User: The target is the heat-shock protein HtpX from Corynebacterium yudongzhengii, possibly a single domain: MRDEERSNRRRKILFVCEHNTGRSQIASVIARHHAEDRALIRSVGPDPQPIGNAEIVNQLNERGYDTSLVYPKELTSRTIYESDYVVLIGGDELDGFRDNAAEEWHIDDPETMDADGVSKVIDDIDARVRNLLEQEGVLD
The starting minibinder is: QNYTPAEAKQIKENTIATSNELISKLEKYPDDEDAQQIIKSLKAIRQLAKDGNVRDAKILIDNAKKVAGIPLKELRAQ

The predicted pose of the binder on its target:
Amino acid sequence: MRDEERSNRRRKILFVCEHNTGRSQIASVIARHHAEDRALIRSVGPDPQPIGNAEIVNQLNERGYDTSLVYPKELTSRTIYESDYVVLIGGDELDGFRDNAAEEWHIDDPETMDADGVSKVIDDIDARVRNLLEQEGVLD
Amino acid sequence: QNYTPAEAKQIKENTIATSNELISKLEKYPDDEDAQQIIKSLKAIRQLAKDGNVRDAKILIDNAKKVAGIPLKELRAQ
């Protein structure tokens, strides 16, 4: 199969959190690592914040993940419609997108957590991402 | 990570200089949504350094250098 044809058939998985600086970035970084070229992974937020979370970026780098796509991205209707699988990460702030979601993960906002808290959130998201990718047939 | 006063000053100056340089590069693409989002992030990182939070500024500017090193066409493919 040619790379272009494979790319057009790949599962498009979208992770959404409110600001696209934490939970959805963690999910997309980890998912991209494990799925490699078997899925197209994106993350967005309805209210993207310009400042990133340094502790999250630091811990993802320390774990050996590629953070070169970590910057805030705005959620659009097209992003949702183009996606095969949408995961909402958060709570009631994302209610307006629930009808488009295949899954919802209720995970506390790591923004104000200390390093141990951030580490536990990354572990939790890692377990959920790996389970999702296995379920979708794209885990390596 | 604790920095000496001299290290903190150097990180602050380097972060401001790097952010200014990358902003100038990206401002050449005013209609590119990814470039404009990255510029907003760089301005926020620059301000973080000016406010004295040099630990976070260093982590974020080092990452922003990696992001800005990716061709804009490749970023949009995500």
Where does it sit?

Advisor: Binder helices 2 and 3 cover the target's P50–I51 loop, the helix bearing A54 and V57, and the loop around Y71. The binder's tail reaches target R32 and R42. All structures and binding effects here are computed, and none is measured.

User: What do binder mutations I45L and L60I do?

Advisor: They are predicted to diminish binding sharply. Position 45 grazes target I51 either way, while I60 keeps target I51 and A54 but loses G52. Isoleucine branches near the backbone and may fit poorly, though either mutation could be responsible.

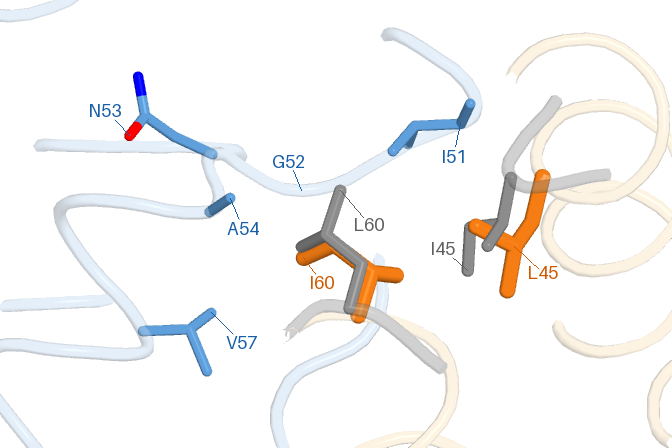
L60I and I45L near target I51, G52 and A54, with old side chains gray, new ones orange and target residues blue. These views use one predicted model apiece and draw its polar contacts as dashes; the text goes by what most predictions agree on, which may be fewer bonds.

User: And L60F with I70V?

Advisor: This mutant is predicted to bind more tightly and becomes the incumbent. On helix 3, F60 trades target G52 for V57 while keeping I51 and A54, a nonpolar patch that plausibly suits a ring. The smaller V70, in a loop, only brushes target S68 and L69. Neither mutation can be credited alone.

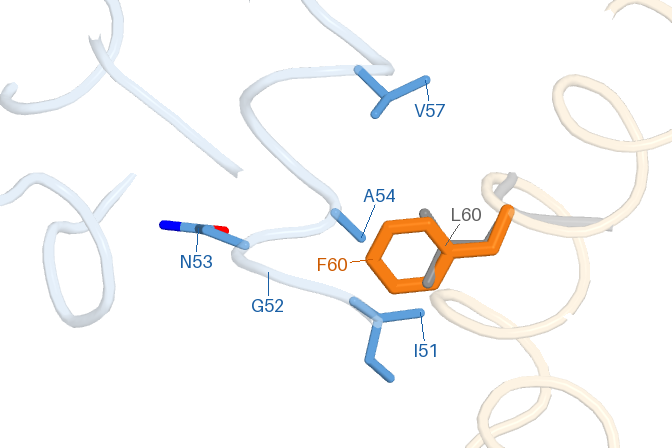
L60F beside target I51, A54 and V57.

User: What about Q37A, on helix 2?

Advisor: Predicted binding is essentially unchanged, so the incumbent stays. Glutamine skims target P48 and P72, and alanine skims Y71 and P72, suggesting there is little to lose.

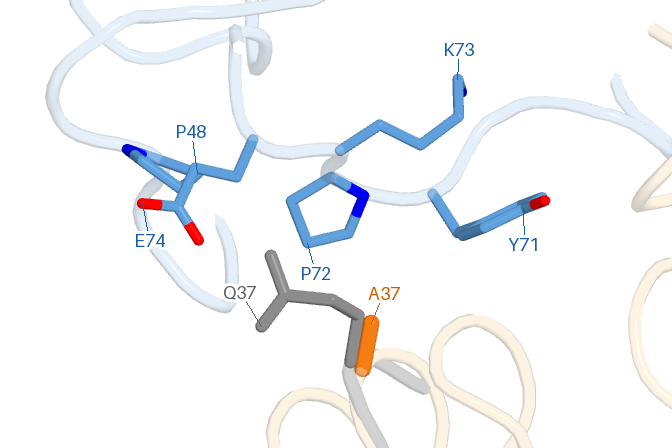
Q37A near target P48, Y71 and P72.

User: How does S41F fare?

Advisor: It is less likely to bind, by the model. The ring meets target I51, Y71 and P72, but serine's hydrogen bond to the target P50 backbone goes, as does the salt bridge from binder R55 to target E55. A small polar residue seems better suited.

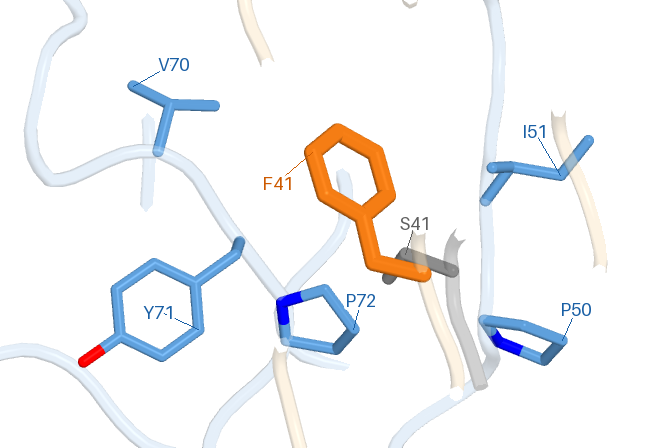
S41F among target P50, I51, Y71 and P72.

User: What follows from D56V with L75Y?

Advisor: The pair is predicted to bind far more weakly. Position 56 still rests against target A54. On helix 4, L75 lies against target Y71 and makes a backbone hydrogen bond to it, whereas Y75 merely grazes L69. Binder D34 also leaves target Y71 for R42, suggesting a shifted pose.

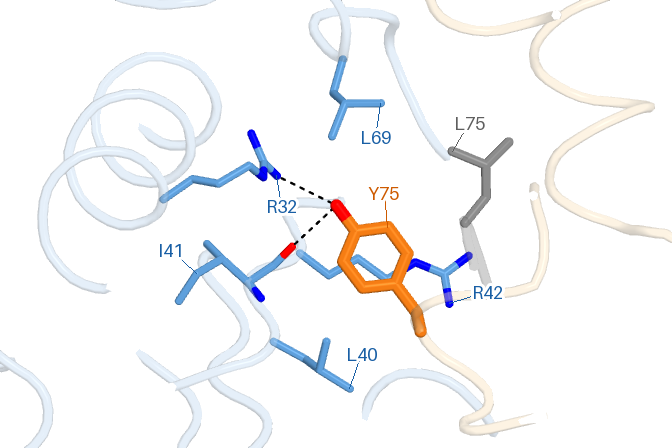
L75Y near target R42 and L69, with the old binder overlaid on the new pose.

User: And D34Y with Q78Y?

Advisor: Together they are predicted to diminish binding greatly. On helix 2, Y34 abandons target Y71 and hydrogen-bonds to R42. Terminal Y78 leans on target R32 instead of hydrogen-bonding to it, and its backbone bond moves from R42 to K73. Helix 3 also loses contacts, including the salt bridge, so the bulkier residues may displace the binder.

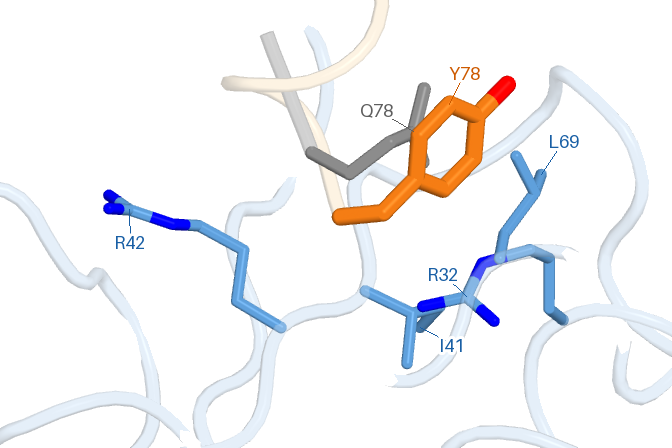
Q78Y near target R32, R42 and L69.

User: What does Q37F with I38L do?

Advisor: This mutant is predicted to bind more weakly. F37 spreads over target P48, Q49, P50 and P72, but L38 loses isoleucine's hold on Y71, and binder Q78 loses its bond to target R32. The added surface apparently fails to compensate.

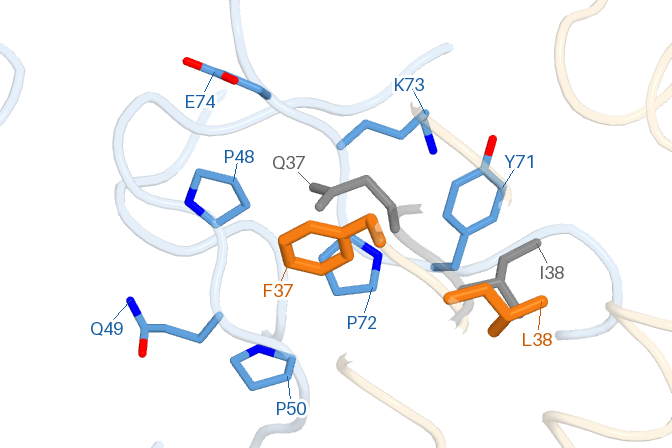
Q37F and I38L near target P48, P50, Y71 and P72.

User: How about K25L, on helix 1?

Advisor: By the model, it is less likely to bind. Neither residue keeps in touch with the target, so the contacts offer no explanation.

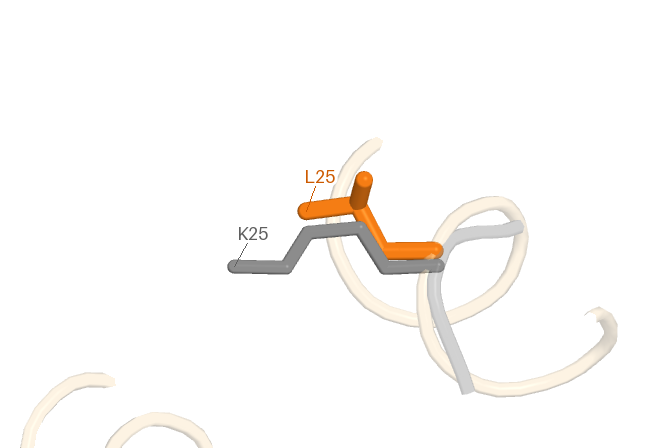
K25L, with no target residue close enough to show.

User: What about L48M with L75Y?

Advisor: The mutant is predicted to bind much more weakly. M48, on helix 2, still meets target I51, but Y75 leaves Y71 and just brushes I41 and R42. The salt bridge goes too. Both Y75 mutants lose this Y71 contact, which casts suspicion on the tyrosine without isolating it.

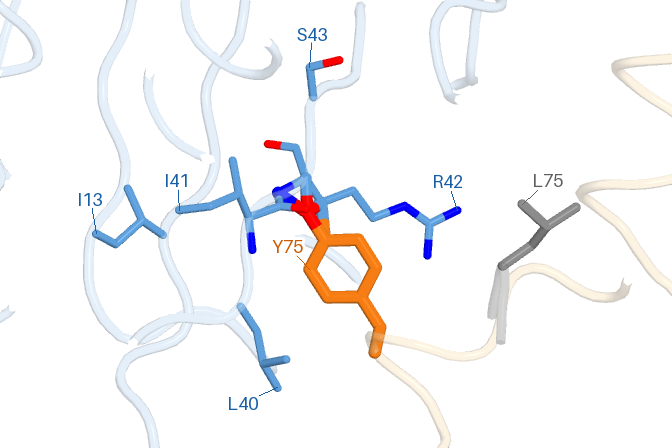
L75Y near target I41 and R42, with the old binder overlaid on the new pose.

User: And A44S with F60L?

Advisor: Predicted binding stays about level, and the incumbent stands. Both S44, on helix 2, and L60 lose target I51, though S44 keeps P50 and L60 keeps A54 and V57. Binder S41 loses its hydrogen bond, while Q37 settles against target P48 and P72, perhaps compensating. A ring at 60 seems dispensable.

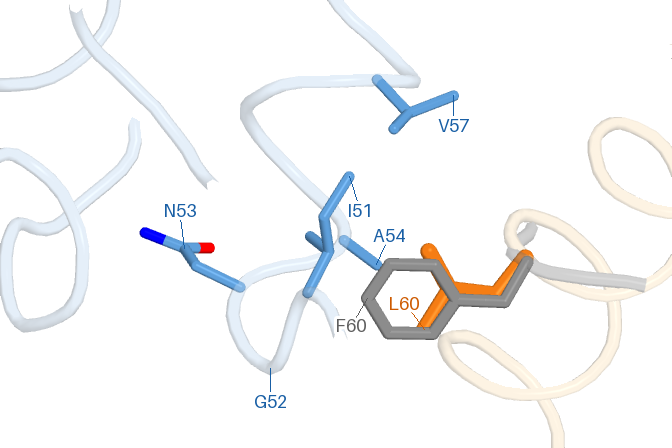
F60L beside target I51, A54 and V57.

User: How does F60I with L75T fare?

Advisor: It is far less likely to bind, by the model. I60 loses target V57, and T75 gives up Y71 for a glancing contact with L69. Both new side chains branch near the backbone, which helices tend to dislike, and either could cause the drop.

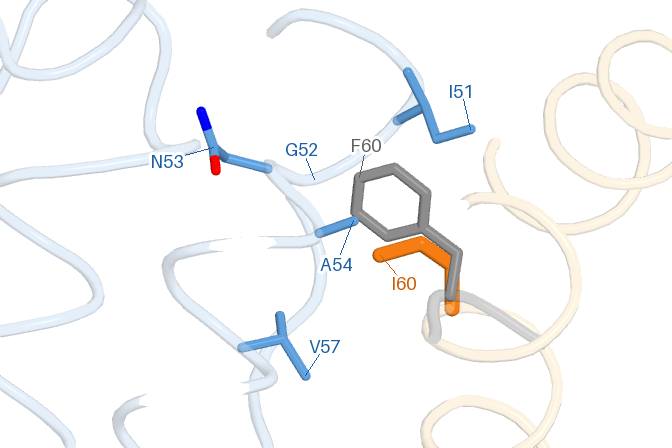
F60I beside target I51, A54 and V57.

User: What does D34P do?

Advisor: It is predicted to boost binding, and this mutant becomes the incumbent. Proline gives up aspartate's hydrogen bond to target Y71 but still lies against it, and binder V70 now sits firmly against target L69. A compact nonpolar ring may suit tyrosine's surface, and proline may steady the start of helix 2.

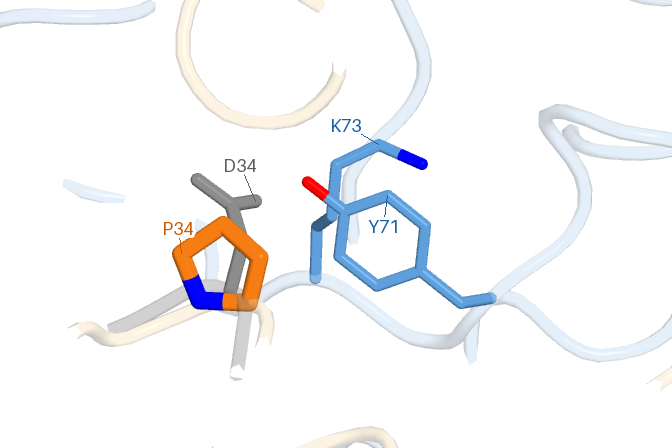
D34P beside target Y71 and K73.

User: And A44S with E74A?

Advisor: The predicted effect is negligible, so neither is kept. Position 44 meets target I51 as alanine or serine, both small, and binder position 74, on helix 4, has no lasting contact either way.

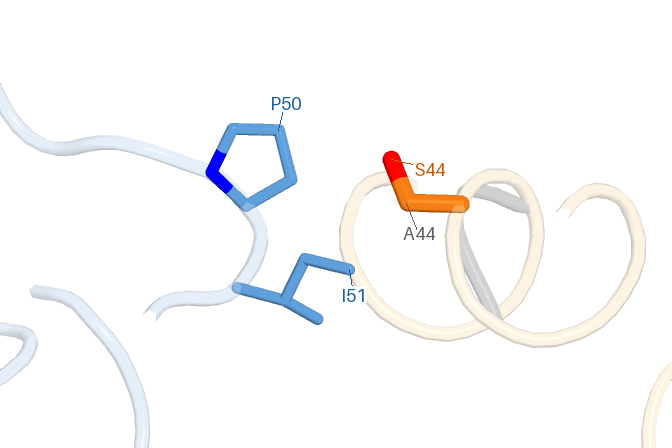
A44S beside target P50 and I51.

User: What about E33Q, on helix 2?

Advisor: The mutant is about as likely to bind, by the model, and is not adopted. A faint contact moves from target E74 to Y71, and binder Q78 gains target K73. The charge at this edge seems unimportant.

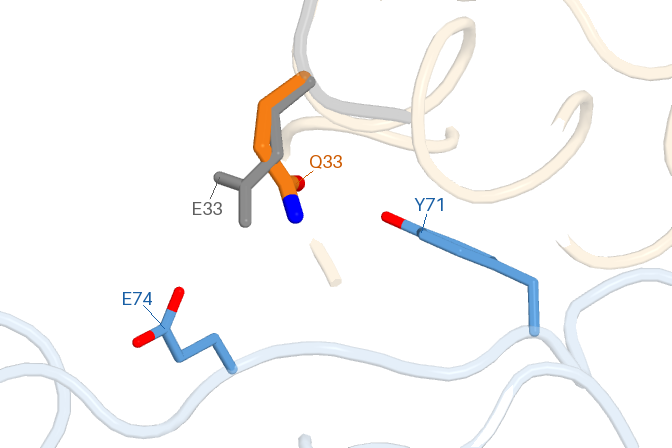
E33Q near target Y71 and E74.

User: What follows from R55S with V67A?

Advisor: These helix 3 mutations are predicted to diminish binding steeply. S55 cannot form the salt bridge to target E55, and A67 loses Y71 and scarcely reaches S68. Binder K66 and A77 also lose hydrogen bonds to target T67 and R42. Lost charge pairing and lost nonpolar contact could both contribute.

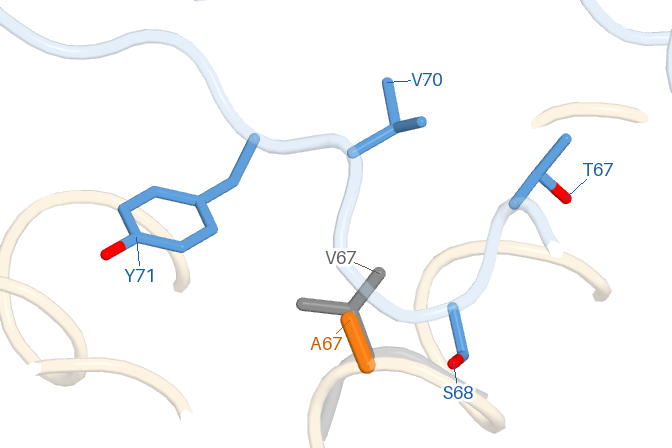
V67A near target S68 and Y71.

User: How about A77L, on helix 4?

Advisor: Predicted binding hardly moves, and the incumbent stays. Alanine's backbone hydrogen bond to target R42 gives way to a light touch, suggesting that bond matters little.

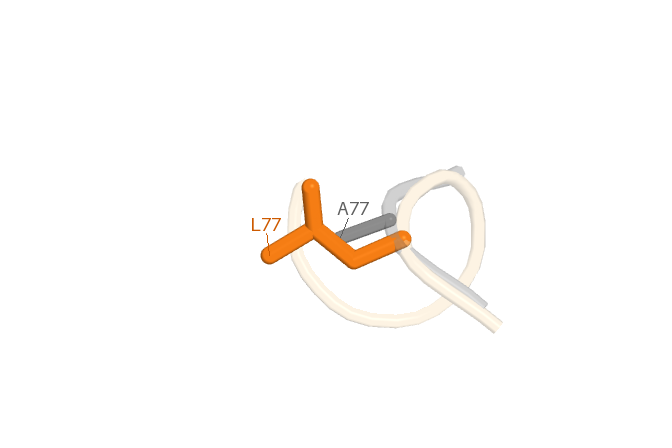
A77L, with no target residue close enough to show.

User: And D56F, on helix 3?

Advisor: It is predicted to bind more weakly. Both residues rest against target A54, so the ring finds no new partner. The contacts do not explain the drop.

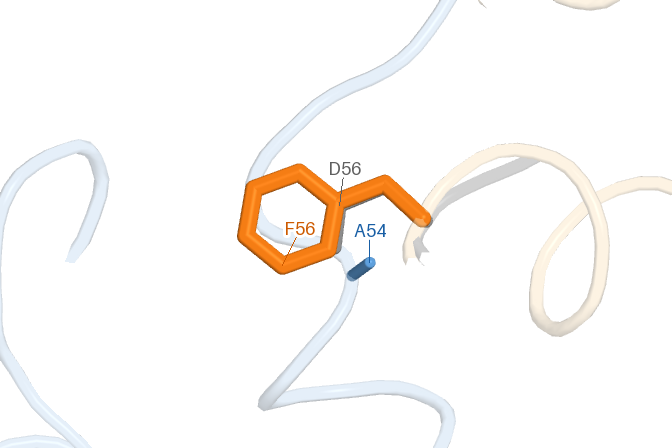
D56F beside target A54.

User: What does K40M with F60T do?

Advisor: This mutant is much less likely to bind, by the model. M40, on helix 2, loses a faint contact with target P50. T60 loses I51, A54 and V57 altogether, and binder K66 loses its bond to target T67. Threonine is probably too short and polar for the patch, though its effect is not isolated.

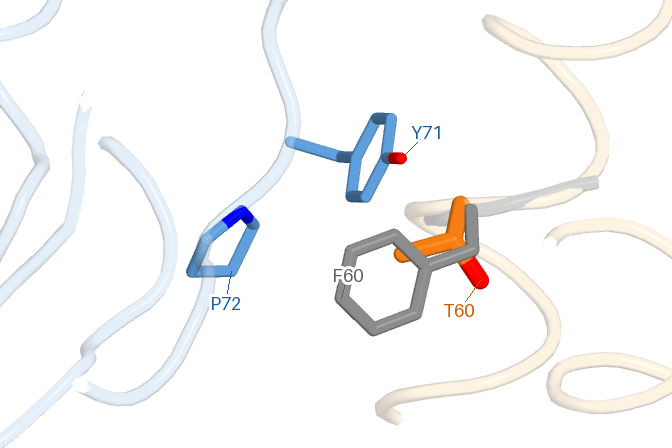
F60T with target Y71 and P72, the old binder overlaid on the new pose.

User: Which design is best overall?

Advisor: The incumbent, carrying D34P, L60F and I70V, is predicted to bind far more tightly than the start, with a confidently modelled interface. Its sequence is: QNYTPAEAKQIKENTIATSNELISKLEKYPDDEPAQQIIKSLKAIRQLAKDGNVRDAKIFIDNAKKVAGVPLKELRAQ

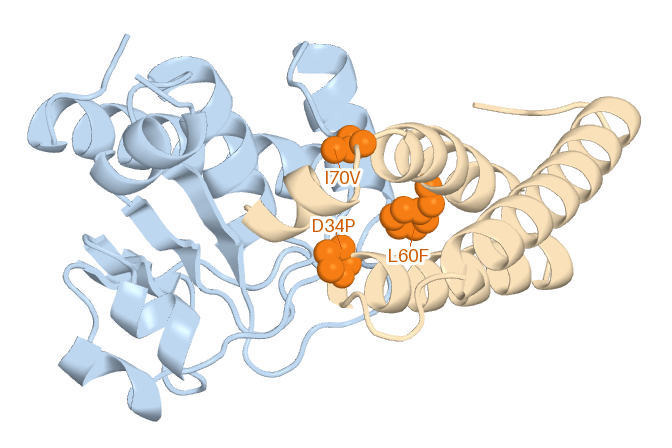
The final complex, with the target pale blue, the binder pale orange and side chains changed from the start as orange spheres.

User: What does this target want from a binder?

Advisor: The predictions favor nonpolar cover for two areas. Target I51, A54 and V57 take phenylalanine or leucine at binder 60, flanked by L48, I59 and a small residue at 44. Target Y71 takes binder P34, I38, V67 and L75, with V70 on the neighboring target S68 and L69.

Around these, they favor keeping the binder's polar links: small S41 to the target P50 backbone, positive R55 to target E55, and Q78 to target R32. Binder N63 and K66 also hydrogen-bond to target T67, though neither is varied.

They disfavor phenylalanine at binder 41 or 56 and leucine at 25. On evidence from paired mutations only, they also disfavor isoleucine or threonine at 60, replacing L75, shrinking R55 and V67, and tyrosines at 34 and 78. Extra bulk is no safe route to better predicted binding, especially when it costs contact with target Y71.